Engineer: The target is phosphoribosyl-AMP cyclohydrolase from Candidatus Vidania fulgoroideae: MILRKFFWKKKIIPCIIKNNGRVIMQAWINKYCFFKTIYYNIIHFWSRSRKKIWIKGSTSLNFQIVKSISIDCDNDTFLINVKQINNICCHFIKKSCFNEIYKKNN

The starting minibinder is: SSEKLKEFVDDNAETLEEFYPYLNDDTKEALESFFEKVDNGDPSVTFDDLFKVIRAVMKDVKAAEKQ

Predicted starting complex, target first:
Amino acid sequence: MILRKFFWKKKIIPCIIKNNGRVIMQAWINKYCFFKTIYYNIIHFWSRSRKKIWIKGSTSLNFQIVKSISIDCDNDTFLINVKQINNICCHFIKKSCFNEIYKKNN
Amino acid sequence: SSEKLKEFVDDNAETLEEFYPYLNDDTKEALESFFEKVDNGDPSVTFDDLFKVIRAVMKDVKAAEKQ
């Protein structure tokens, strides 16, 4: 048997999370997070500061359930469509962790 | 396409090999068959097949962790 070597080009890969057509957050995954995400169908993130896997909403039960996974053309960024339980993304009951700081009006 | 799958597998195959010592024989055979098809450019193999193999690997790893 010949097994091929498997590398992520980077040790961790950024992922962009969409819910209901809206980008709600950005986080990081490593290879183990990816495998657990595929297995459990719940997103597992990598915490760079704590050096461990974490699951968004594990305390509040507002999990992010995987609907689809896309990879960009260079295989270096994931786009993951999720169902965000209760539509609560960040610490202060927001639908997205992104705040608009500029909008060009028509 | 099978070409995008091959690129992804070529970039990521080490993770599956890392688990190899913990796999039962059926999972080892499925893993080996999957990679052989990917290496040969078999157009019938898909990302869905990759995810099925990943799930089988994780099932065996989880079972081994409980021992």

Analyst: All structures and binding effects here are a prediction model's estimates, and none has been measured.

Engineer: What happens with E to G at position 14, E to Y at 32 and F to R at 51?

Analyst: The variant ranks worse, so the start remains the running best. Neither has a reliable placement on the target, so contacts cannot explain the drop.

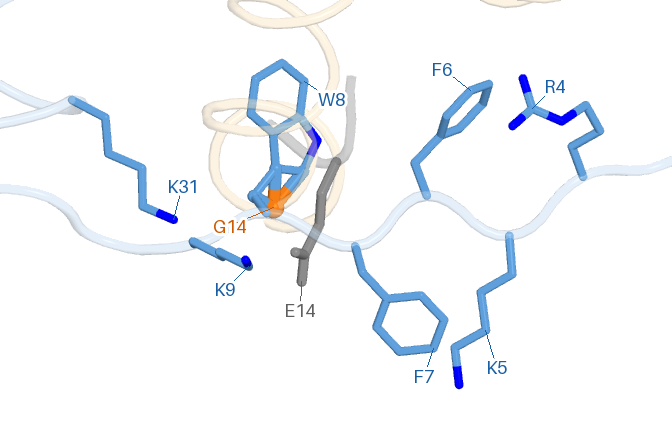
E14G near target R4 to K9 and K31, with the old side chain gray, the new one orange and target residues blue. Dashes in these pictures mark polar contacts in a single prediction; some don't hold up in repeat predictions, and the text doesn't count them.

Engineer: And K to Q at position 4, A to G at 13 and E to A at 17?

Analyst: The ranking is about level, and the start stays. These first-helix mutations leave the binding mode just as uncertain.

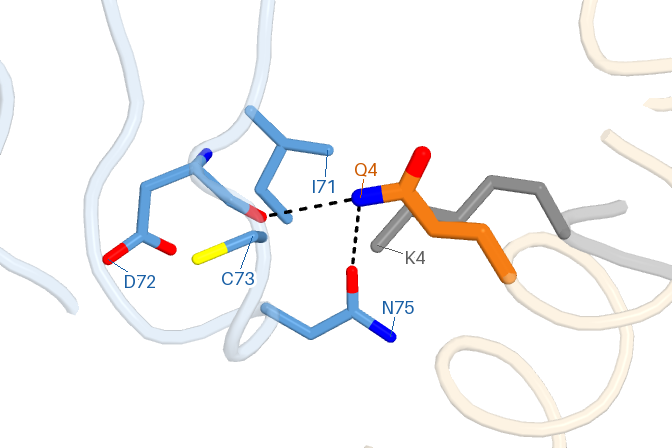
K4Q beside target I71, D72, C73 and N75.

Engineer: What about K to L at position 62?

Analyst: It ranks better and becomes the running best. The binder now has a credible placement, with L62 in its third helix resting against target Y39 and Y40. An uncharged, hydrophobic leucine plausibly suits those rings better than lysine.

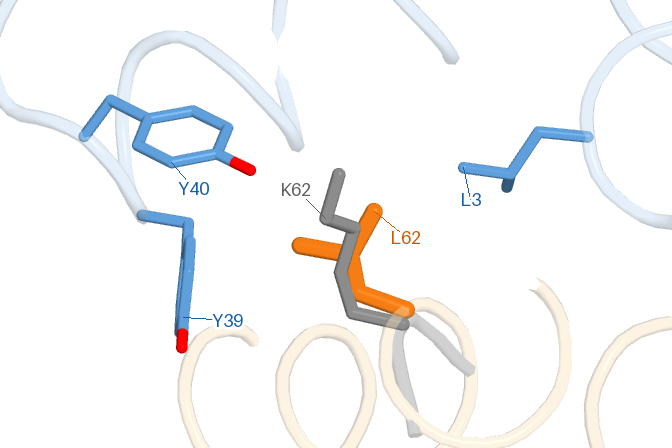
K62L with target L3, Y39 and Y40, the old binder overlaid on the new pose.

Engineer: Next is L to V at position 16.

Analyst: That ranks about the same and is not kept. Valine still touches target F35, as leucine does, but the binder shifts. Its N12 loses a hydrogen bond to target K31, and its T15 leaves target F35.

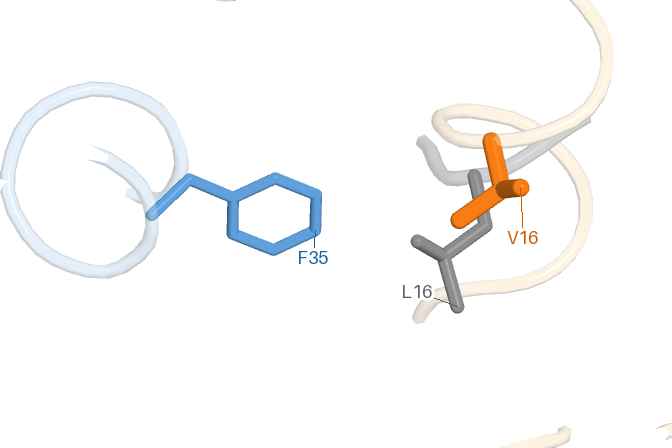
L16V beside target F35.

Engineer: How does F to Y at position 8 fare?

Analyst: It ranks worse, so phenylalanine stays. Binder F8 lies against target F34, I71 and F78, while the tyrosine variant has no dependable placement. The added hydroxyl may be too bulky or polar for that hydrophobic patch.

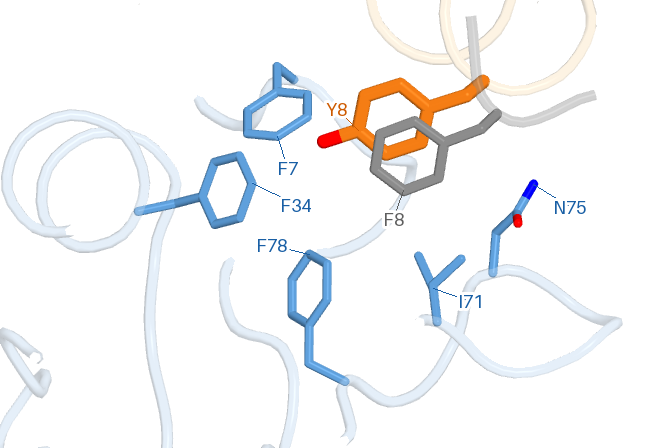
F8Y with target F7, F34, I71, N75 and F78.

Engineer: And E to D at position 32?

Analyst: This one ranks better and carries forward. Neither acid makes lasting contact with the target from the second helix, so the interface offers no explanation.

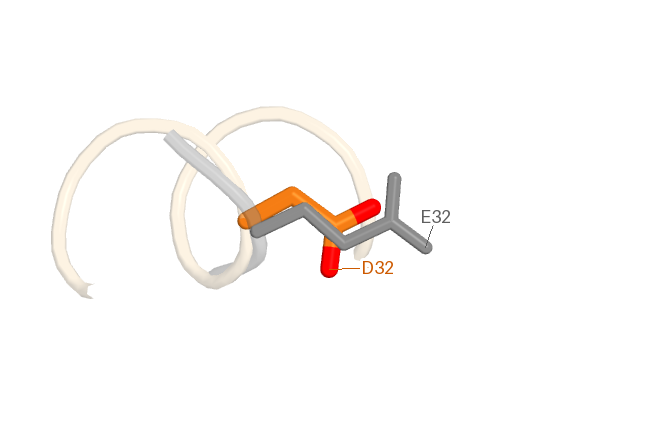
E32D, with no target residue near enough to draw.

Engineer: What does F to M at position 8 do?

Analyst: It ranks better, giving a new running best. Of the ring's partners, target F34, I71 and F78, methionine retains I71. Since tyrosine does worse here, a slimmer, flexible nonpolar side chain may simply fit more easily.

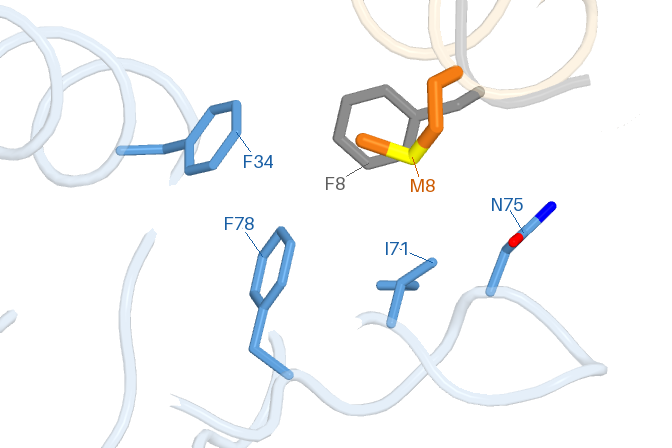
F8M with target F34, I71, N75 and F78.

Engineer: Now take F to R at position 35, A to L at 56 and K to A at 66.

Analyst: Together they rank better, and all are kept. None of these binder positions touches the target consistently, before or after. Elsewhere, binder M8 gains contact with target F78, and binder D11 forms a salt bridge with target K31. The effect may be indirect, and no single mutation can take the credit.

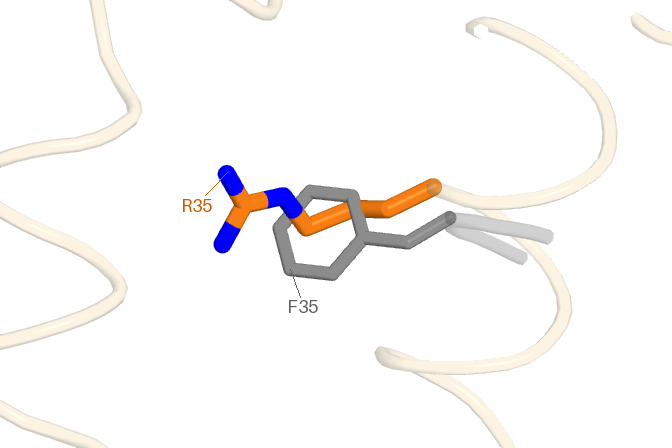
F35R, with no target residue within drawing range.

Engineer: What about M to V at position 8 with E to I at 18?

Analyst: The pair ranks better and joins the running best. Methionine, by now against target F34 and F78, gives way to a valine that only grazes I71 and N75. At 18, glutamate touches target F6, while isoleucine reaches both F6 and F7, a natural match for a hydrocarbon side chain.

Binder E14 also gains a salt bridge with target K10, binder T15 meets target F7, and binder Y22 meets target M1. The two mutations' contributions cannot be separated.

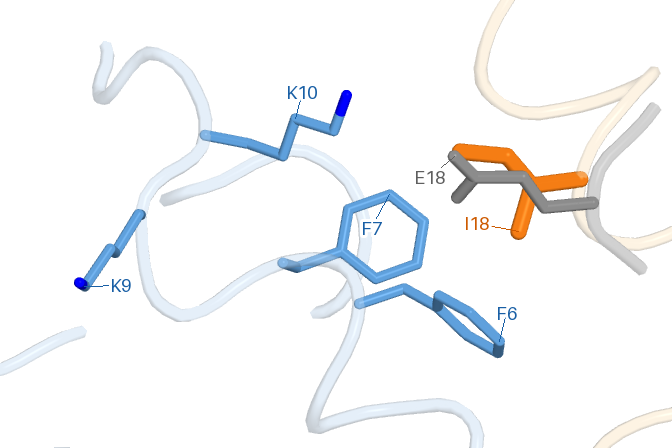
E18I with target F6, F7, K9 and K10.

Engineer: Suppose we combine E to P at position 7, E to F at 14 and E to Q at 65.

Analyst: That ranks far worse and is dropped, with no reliable placement left. In the running best, binder E7 hydrogen-bonds to target N75, and E14 pairs with target K10. Binder E65 hydrogen-bonds to the backbone of target L3 and R4 and to Y32, while leaning on L3 and Y32. Proline can also disrupt a helix, so any of these mutations could be responsible.

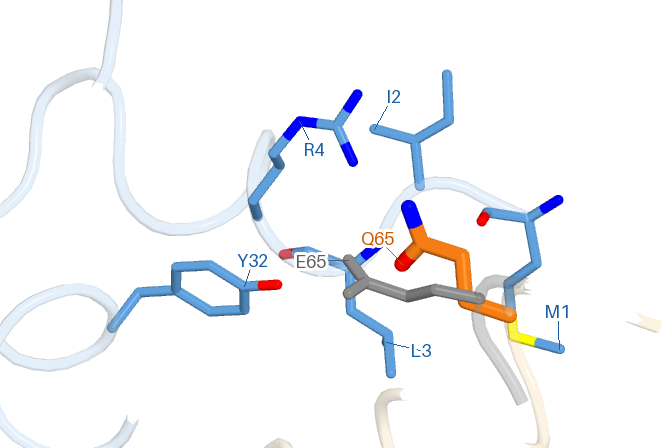
E65Q with target M1 to R4 and Y32, the variant overlaid on the earlier pose.

Engineer: And E to A at position 65 alone?

Analyst: It ranks far worse, so glutamate stays. The binding mode becomes uncertain. Alanine cannot accept side-chain hydrogen bonds from the target's L3 and R4 backbone or from Y32, which suggests that E65 anchors this end of the helix.

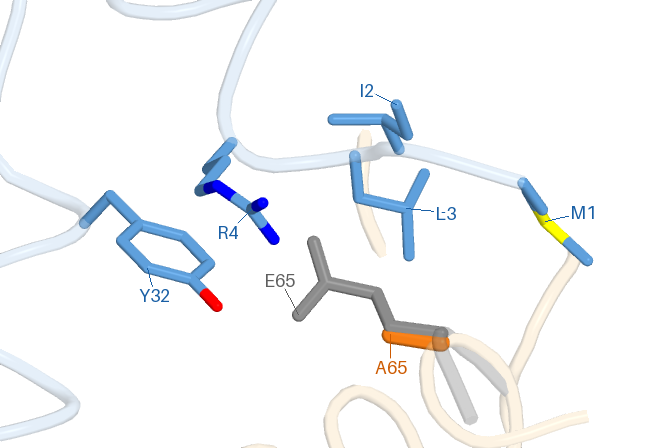
E65A with target M1 to R4 and Y32, the variant overlaid on the earlier pose.

Engineer: How about I to T at position 54?

Analyst: The variant ranks far worse and is discarded. Threonine still touches target F35 and I38, as isoleucine does. However, binder V57 loses target F35, M58 loses target Y32, and V61 loses target L3. A smaller, more polar residue seems to unseat the third helix.

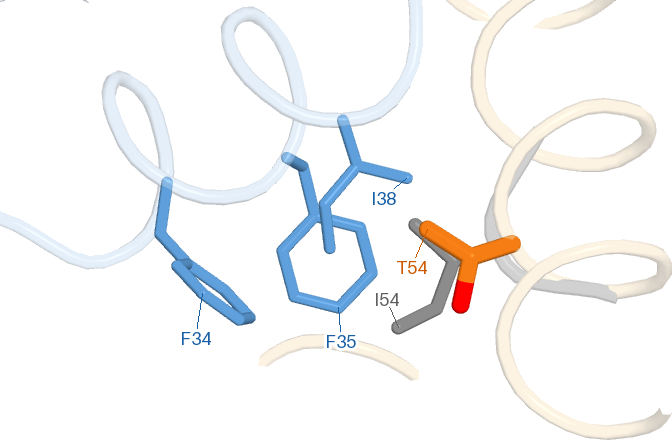
I54T with target F34, F35 and I38.

Engineer: What comes of K to L at position 59?

Analyst: It ranks far worse, and the running best holds. Binder K59 lies against target Y39, whereas leucine leaves the binder without a convincing placement. Lysine's long, flexible, charged side chain may suit this side of the ring, although leucine helps beside the same tyrosine at 62.

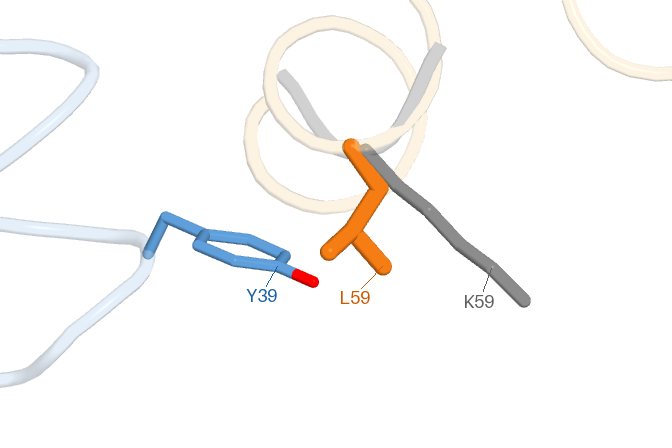
K59L beside target Y39, the variant overlaid on the earlier pose.

Engineer: And E to R at position 14?

Analyst: Far worse is how it ranks, so it is not kept. The binder's placement becomes unreliable. Glutamate forms a salt bridge with target K10, and arginine would presumably turn that attraction into repulsion.

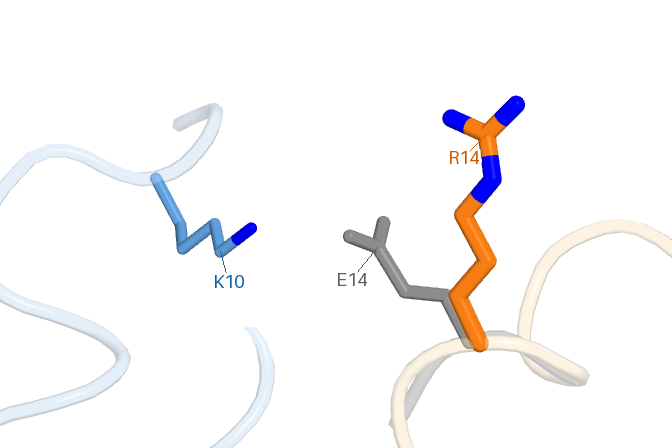
E14R beside target K10, the variant overlaid on the earlier pose.

Engineer: What about F to A at position 19?

Analyst: This ranks far worse, and phenylalanine remains. Binder F19 nestles among target F7, Y32 and F35, while the alanine variant has no clear binding mode. Removing the ring probably leaves a hole in that aromatic cluster.

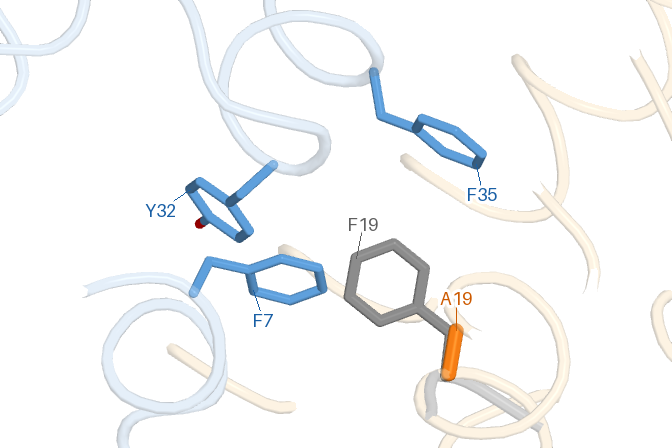
F19A with target F7, Y32 and F35, the variant overlaid on the earlier pose.

Engineer: How does E to I at position 65 compare?

Analyst: It ranks far worse than the running best and is set aside, with its placement uncertain. Isoleucine offers hydrophobic bulk for target L3 and Y32 but none of glutamate's hydrogen bonds. Taken with alanine, this suggests the polar tip matters most.

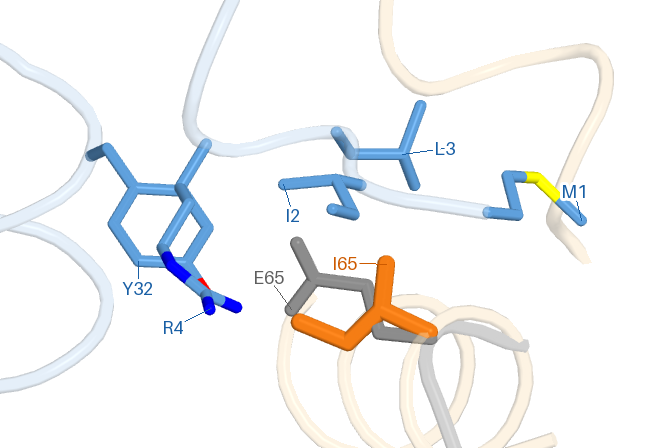
E65I with target M1 to R4 and Y32, the variant overlaid on the earlier pose.

Engineer: And L to S at position 16?

Analyst: The variant ranks far worse, so leucine stays. Leucine rests on target F35, while serine makes no lasting target contact. Binder D11 also loses its salt bridge with target K31, Y22 loses target M1, and V57 loses target F35. Since valine is tolerated in an earlier background, this position appears to need a hydrophobic side chain.

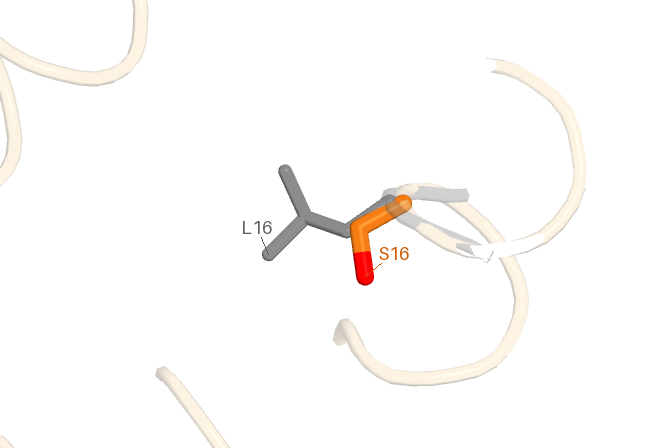
L16S, the old binder overlaid on the new pose, with no target residue near enough to draw.

Engineer: Which design is best overall?

Analyst: The one completed by valine at 8 and isoleucine at 18, which also carries D32, R35, L56, L62 and A66. It ranks far better than the start and has a confident predicted interface: SSEKLKEVVDDNAETLEIFYPYLNDDTKEALDSFREKVDNGDPSVTFDDLFKVIRLVMKDVLAAEAQ

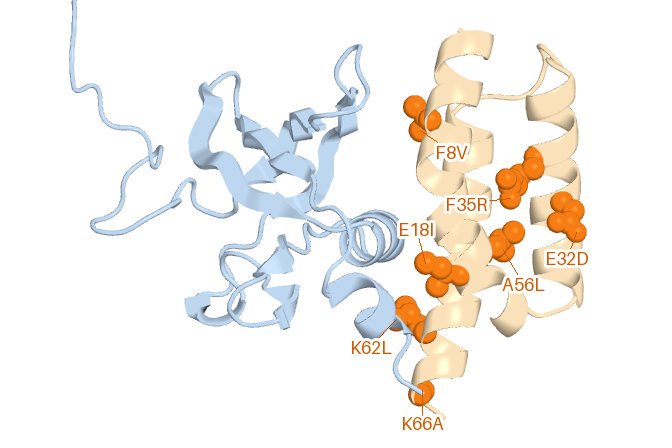
The final complex, with the target pale blue, the binder pale orange and side chains that differ from the start as orange spheres.

Engineer: So what does this target want from a binder?

Analyst: The predictions favor nonpolar side chains from the binder's first and third helices covering the target's aromatic surface. Binder L16, F19 and I54 gather around target F35, supported by V57 and M58. Binder I18 covers target F6 and F7, and L62 meets target Y39 and Y40. Position 8 does well with a modest nonpolar residue.

Around that core, the predictions favor matched polar groups: binder E65 for the target's L3 and R4 backbone and Y32, and binder E14 and D11 for target K10 and K31. Binder K4, E7 and N12 add modelled hydrogen bonds, though none is varied alone.

They disfavor alanine at 19, serine at 16, threonine at 54, tyrosine at 8 and charge reversal at 14. Extra hydrophobicity is no general remedy either, since the predictions prefer lysine at 59 and glutamate at 65 to the nonpolar replacements tried.